# Side-chain changes in a nanobody directed at a bacterial SCP domain

The nanobody covers a surface built mostly from loops on an SCP domain-containing protein from the Terrabacteria group. One loop presents two adjacent phenylalanines, a histidine, a threonine and a proline. Around them lie acidic side chains, exposed backbone groups and the beginning of a helix.

Target sequence: MLAQVVVLTNREREKAGLAPLGVDPMLCAAADAHSRDMAARDFFAHTSPDGRTVSDRVTALGYRYSRVAENIAAGQTTAEEVVTGWMNSPGHRANILIPQLRQIGVGHATGGEYGTYWTQVFGTQL

Starting nanobody: QVQLVESGGGLVQPGGSLRLSCAASGFTISNYSFNWYRQVPGQGLEWVTSIEIRGRTFYADSVKGRFTVSRDNPKSTVSLQMNSLKPEDTGVYYCMAEDAYEPNDKHWGQGTQVTVSS

Folding the sequences together gives this model.
């Protein structure tokens, strides 16, 4: 399921003439933690309810970057649904298609009122 | 066009109360989570409280039991009731609205000063 999110994301980047993203374990850890937190505390936001941003989450894991971006989604049950939804949203699509990106991490959790939570973290390491 | 305006700050003695307001204009707040931060002199921003799109609330340990955040979507306002205020609560309080769905849609207010002093 998570590997398919990466494959589908890279397919969309290829269609746009962009380089594929490599999976980064620190970005995956950040994405997984945020997805689990949204499910456990039942919130849907980029900013955690302790004030931490995606930048704070990846920095805490040792990811040093020139660029970071994040997409989140709630309620989708398949990789195809979530990537299609992001590509049909201008802001999410713009994040996926940032030319300077080099790495991706993905996370998924079940729980909360929406049932599922997805996180996609992008970066360019220093 | 999009604007957040904080109000309700002021000078208050220790143990007193204030009610801050964050008024939104130019957008519908129902899809936004709201966060209150405070700028303590000489330090960075400190997260204080959040209220998410379904009304669930979260508080920093330093303010739990004393502060209550609420939202009124029809009036496009978020309020922060601050009770049992301490000198440590002194700072500039900012509200920030963040769209839960659109990743680059974040708005900050200009801040309101809260001073807790004898």
């Amino acid at each position: 399921m998570l590997a398919q999110v990466v494959v589908l994301t890279n397919r969309e980047r290829e269609k746009a003439g962009l380089a594929p993203l490599g999976v980064d374990p620190m970005l995956c850890a950040a994405a997984d933690a945020h997805s689990r937190d949204m499910a456990a505390r039942d919130f849907f936001a980029h900013t955690s309810p302790d004030g931490r941003t995606v930048s704070d989450r990846v920095t805490a894991l040792g990811y040093r970057y020139s660029r970071v971006a994040e997409n989140i989604a709630a309620g989708q049950t398949t990789a195809e649904e979530v990537v299609t939804g992001w590509m049909n949203s201008p802001g999410h699509r713009a994040n996926i298609l940032i030319p300077q990106l080099r790495q991706i991490g993905v996370g998924h959790a079940t729980g909360g009122e929406y049932g599922t939570y997805w996180t996609q973290v992008f970066g360019t390491q220093l | 066009q999009v604007q957040l305006v904080e109000s309700g700050g002021g000078l208050v003695q220790p143990g007193g109360s204030l009610r801050l307001s964050c008024a939104a204009s130019g957008f519908t707040i129902s899809n936004y989570s709201f966060n209150w931060y405070r700028q303590v002199p000489g330090q960075g921003l400190e997260w204080v409280t959040s209220i998410e799109i379904r009304g669930r609330t979260f508080y920093a340990d330093s303010v739990k039991g004393r502060f209550t955040v609420s939202r009124d979507n029809p009036k496009s306002t978020v309020s922060l009731q601050m009770n049992s205020l301490k000198p440590e609560d002194t700072g500039v309080y900012y509200c920030m609205a963040e769209d839960a769905y659109e990743p680059n849609d974040k708005h900050w207010g200009q801040g309101t000063q809260v001073t807790v002093s004898s």

Residues are numbered sequentially along each chain, without an antibody numbering scheme. All structures and binding effects described here are computed, and none has been measured. Each step changes the parent, meaning the best design up to that point.

## 1. R56G

R56G, in CDR2, is predicted to bind far more weakly. The parent's arginine hydrogen-bonds to the backbone of target R41 and lies against target D42, whereas glycine makes no lasting contact. Losing these interactions probably accounts for the result, although added loop flexibility may contribute. The starting design remains the parent.

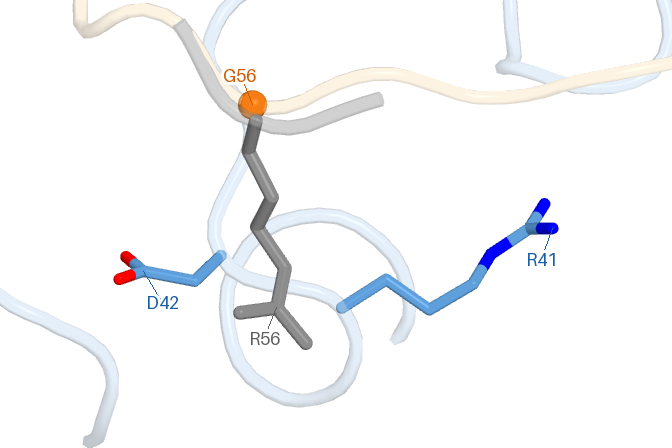
R56G beside target R41 and D42, with the old side chain in gray, the new one in orange and target residues in blue. These views use one predicted model apiece and draw its polar contacts as dashes; the text goes by what most predictions agree on, which may be fewer bonds.

## 2. E98Q

E98Q, in CDR3, gives a large predicted loss. Glutamine still rests against target H46 and hydrogen-bonds to target T47, but the bond to the T47 backbone disappears, as does the contact between binder F58 and target R41. An amide replaces one accepting oxygen with a donor group, which suggests that this site needs the full carboxylate. E98 stays.

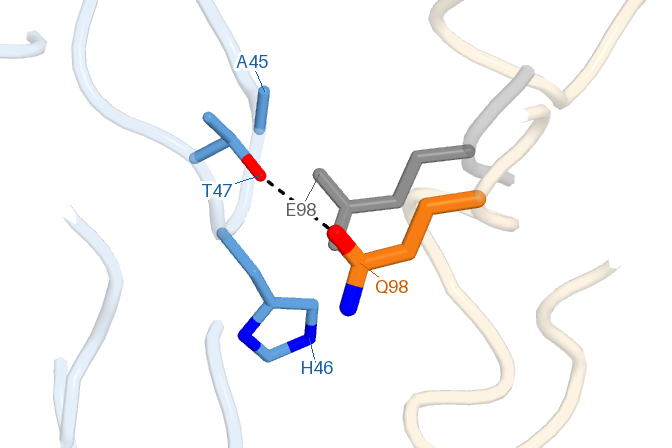
E98Q with target A45, H46 and T47.

## 3. A100P

A100P, in CDR3, leaves predicted affinity about the same. Proline sits against target F44 as alanine does, while the backbone of binder Y101 loses its hydrogen bond to target H92. The rigid ring appears to fit without a net benefit, and the change is not adopted at this step.

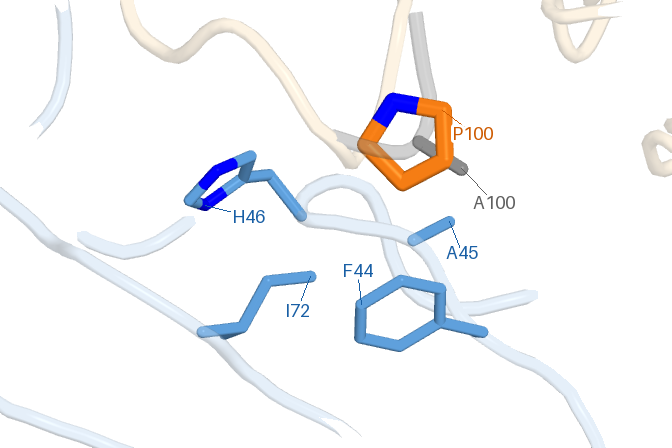
A100P with target F44, A45, H46 and I72.

## 4. N35S

N35S, in CDR1, is computed to be strongly unfavorable. Asparagine only grazes target T47, and serine has no persistent contact with the target. So small a difference does not explain so large an effect. The parent keeps N35.

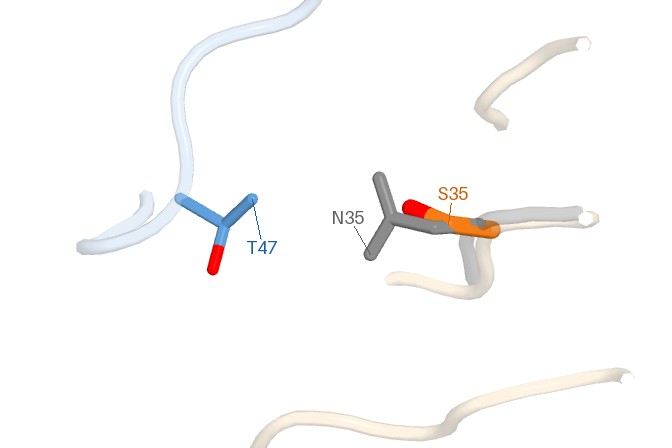
N35S with target T47.

## 5. S33P/R54D/Y101F/P103H

The predicted effect of S33P/R54D/Y101F/P103H is strongly negative. The variant cannot be placed reliably on the target, so only its former contacts are informative. In the parent, R54 forms salt bridges with target D42 and E113, Y101 meets target F44 and H92, P103 lies against target G91 and H92, and S33 brushes target A45. An aspartate facing two acidic residues is a plausible liability, but no single change can be blamed. All are discarded.

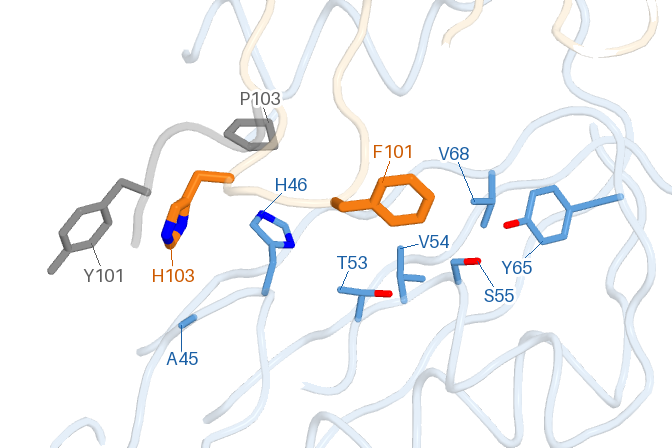
P103H and Y101F with target A45, H46, T53, V54, S55, Y65 and V68.

## 6. E52M

E52M, in CDR2, is predicted to bind more tightly. Glutamate contacts target F43, and methionine keeps that contact while also reaching target P49. A flexible nonpolar side chain probably suits these two rings better than a carboxylate, which is costly to shield from water. This variant becomes the parent.

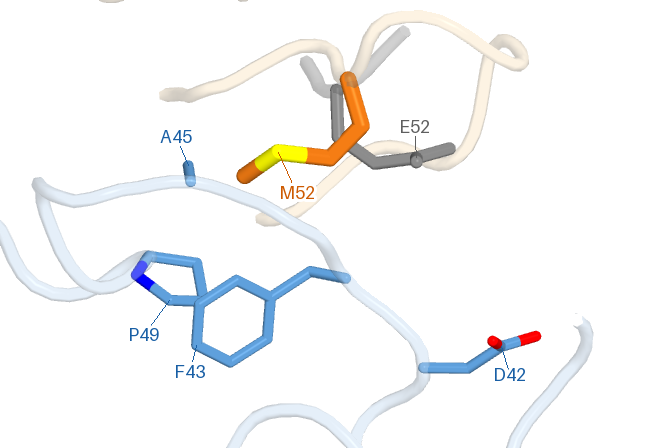
E52M with target D42, F43, A45 and P49.

## 7. A100P/Y101N/E102D/N104H

A100P/Y101N/E102D/N104H, all in CDR3, brings a predicted gain. H104 keeps the hydrogen bond that asparagine makes to target N95, and it also settles against target G91 and bonds to its backbone. P100 maintains the contact with target F44.

Other contacts fade. N101 gives up the tyrosine's packing against target F44 and its backbone bond to target H92, and D102 loses the glutamate's bonds to target S89 and G91. Both now only skim the surface, and binder M52 no longer reaches target P49. The histidine's new contacts or a stiffer loop may outweigh these losses, but the changes are not separated here, and A100P alone is neutral in step 3. The whole set passes into the new parent.

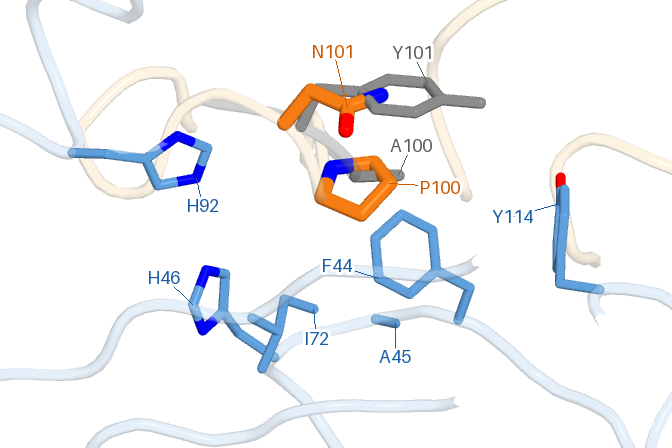
A100P and Y101N with target F44, A45, H46, I72, H92 and Y114.

## 8. E98R

With E98R, predicted affinity is far lower. Glutamate lies against target H46 and bonds to both the side chain and backbone of target T47, while the arginine variant has no dependable modelled placement. Arginine is longer and donates hydrogen bonds, so the result agrees with step 2 in suggesting a need for acceptors here. The parent is unchanged.

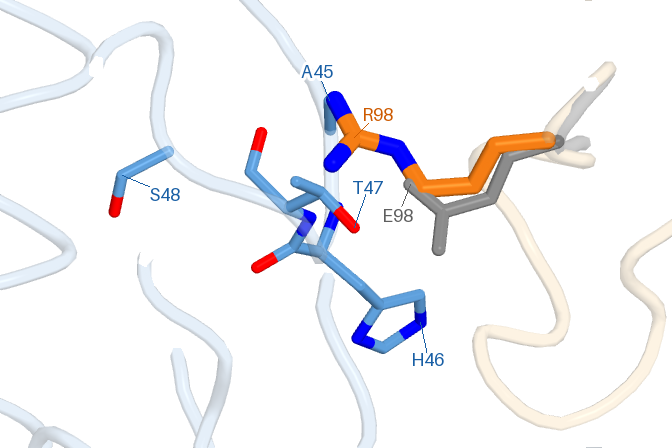
E98R laid onto the parent's pose, with target A45, H46, T47 and S48.

## 9. S50N/D99A/N101G/P103V

S50N/D99A/N101G/P103V produces a large predicted loss. In the parent, P103 fits against target H46, G91 and H92, whereas binder S50, D99 and N101 make only glancing contacts. The variant's position on the target is uncertain. Removing a proline and adding a glycine could loosen CDR3, although the other changes may matter as much. None is carried forward.

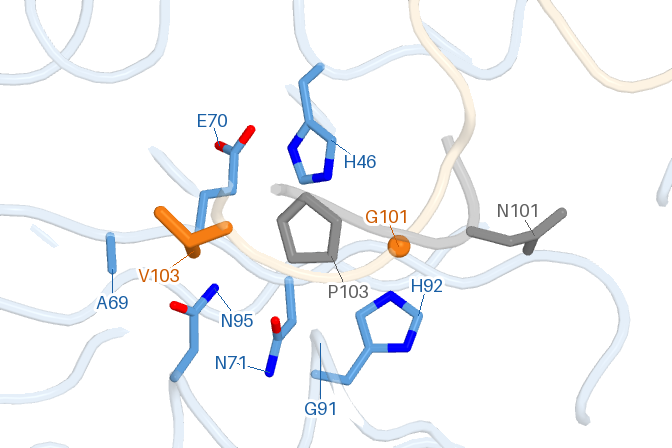
P103V and N101G laid onto the parent's pose, with target H46, A69, E70, N71, G91, H92 and N95.

## 10. R54K/F58H/P100G/N101Q

R54K/F58H/P100G/N101Q is predicted to bind much more weakly. No trustworthy model of the complex emerges. In the parent, R54 forms a salt bridge with target E113, F58 lies across target R41, F43 and P49, P100 meets target F44, and N101 is marginal. Lysine preserves charge and glutamine preserves the amide, so the more polar ring at 58 and the flexible glycine at 100 are reasonable but unproven suspects. The set is dropped.

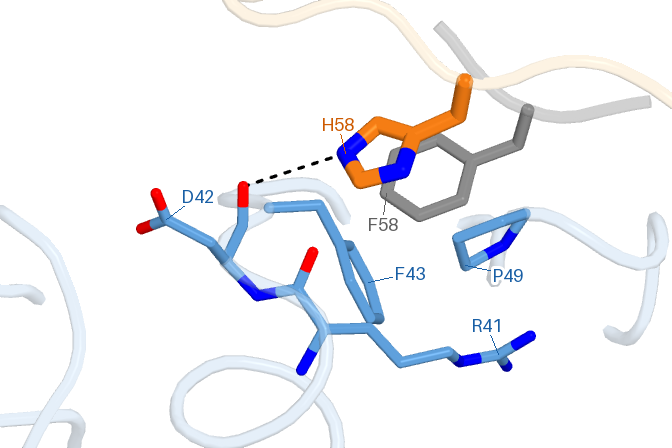
F58H with target R41, D42, F43 and P49.

## 11. R56D

R56D is computed to be unfavorable. Aspartate loses the arginine's hydrogen bond to the target R41 backbone and brings a negative charge close to target D42. Repulsion may contribute, but uncharged glycine is also unfavorable in step 1, so the shared cause is probably the loss of a long hydrogen-bond donor. R56 is retained.

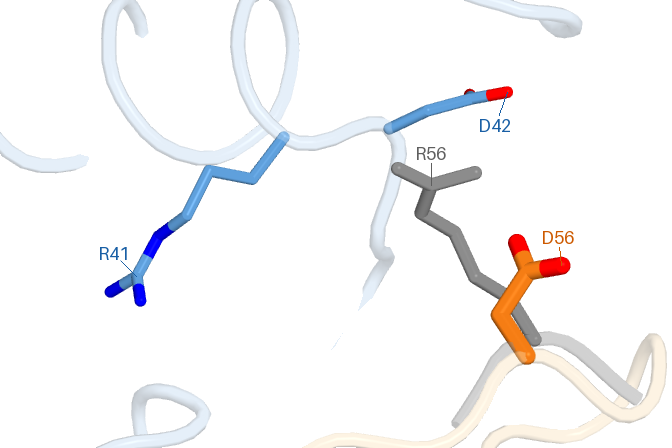
R56D with target R41 and D42.

## 12. F58W

F58W has essentially no predicted effect. Tryptophan covers target F43 and P49 but lacks the phenylalanine's contact with target R41. Nearby, binder M52 gains a contact with target A45, and binder R56 loses its packing against target D42. The site seems to accommodate a larger aromatic ring without profiting from it, and the parent keeps F58.

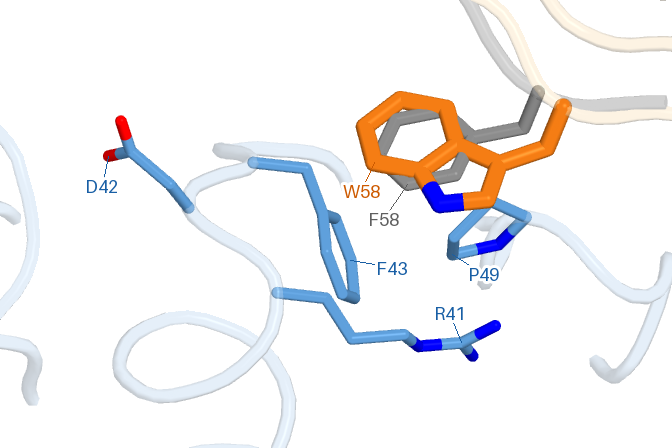
F58W with target R41, D42, F43 and P49.

## 13. S30R/R56K/P103F/H104N

Predicted affinity is about level after S30R/R56K/P103F/H104N. Binder position 30 has no stable target contact with either side chain. K56 preserves the bond to the target R41 backbone but not the contact with target D42. F103 stays against target H46 and exchanges target G91 and H92 for target V54, A69 and E70, while N104 holds only the bond to target N95.

Elsewhere, binder R54 gains a hydrogen bond to target Y114, the P100 backbone gains one to target H46, and E98 packs against target T47. New and lost contacts may roughly cancel. The parent stands.

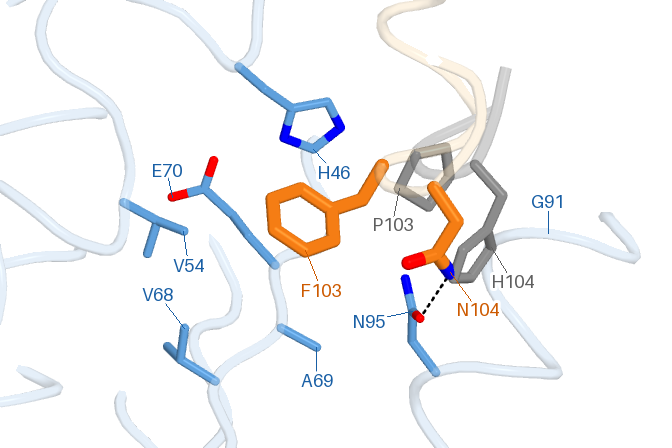
P103F and H104N with target H46, V54, V68, A69, E70, G91 and N95.

## 14. F58T

F58T causes a large predicted loss. Phenylalanine spans target R41, F43 and P49, and with threonine the binding arrangement becomes uncertain. Since tryptophan is tolerated, the likely requirement is a broad nonpolar face that a small, branched side chain cannot supply. The change is rejected.

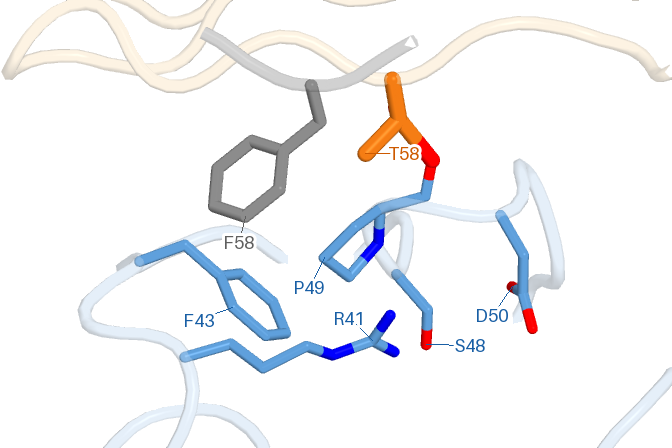
F58T with target R41, F43, S48, P49 and D50.

## 15. R54T/R56P/E98D/P103R

R54T/R56P/E98D/P103R is computed to be highly unfavorable. The new contacts cannot be assigned with confidence. The changes remove the arginines that engage target E113 and R41, shorten the acid that reaches target T47, and put a bulky charged residue where proline meets target H46, G91 and H92. Any of these could contribute, and none is kept.

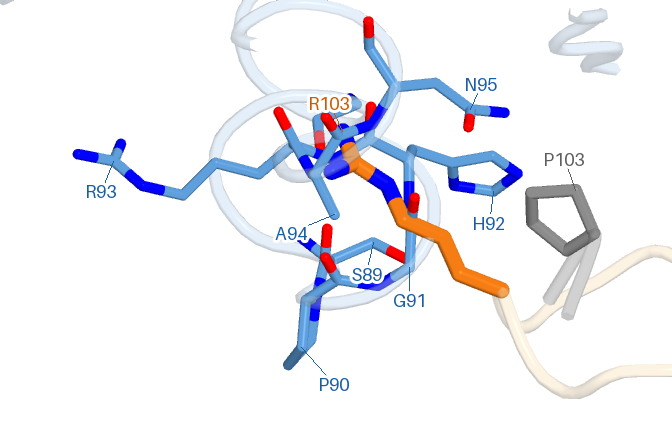
P103R laid onto the parent's pose, with target W86, S89, P90, G91, H92, R93, A94 and N95.

## The final design and what the predictions favor

The best design is the one formed in step 7, carrying E52M/A100P/Y101N/E102D/N104H. It is predicted to bind far more tightly than the starting nanobody, and its interface is modelled with confidence.

Final nanobody: QVQLVESGGGLVQPGGSLRLSCAASGFTISNYSFNWYRQVPGQGLEWVTSIMIRGRTFYADSVKGRFTVSRDNPKSTVSLQMNSLKPEDTGVYYCMAEDPNDPHDKHWGQGTQVTVSS

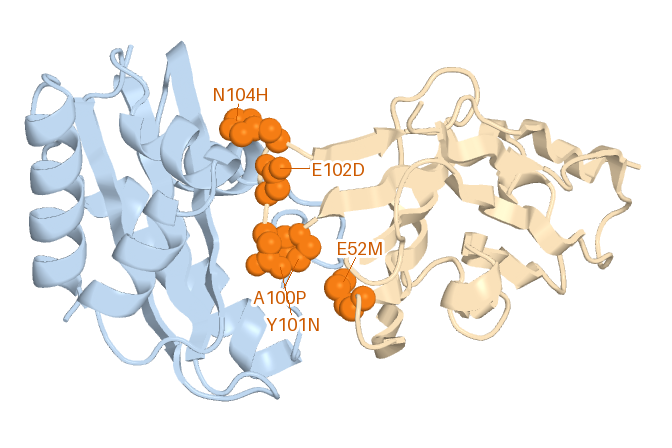
The final complex, with the target in pale blue, the binder in pale orange and side chains that differ from the start as orange spheres.

The predictions favor nonpolar cover over target F43 and P49: methionine at binder position 52 and phenylalanine or tryptophan at 58, alongside framework W47, which lies over target P49 to G51 and is never varied. They also favor glutamate at 98 to bond with target T47, a long positive donor at 56 for the target R41 backbone, and asparagine at 35, for reasons the contacts leave unclear.

Support is less direct for R54 opposite target E113, and for P100, P103 and H104 along target F44, H46 and the helix beginning at G91, because it rests on contacts and combined changes. The predictions argue against glycine or an acid at 56, an amide or a positive charge at 98, serine at 35, and a small polar residue at 58.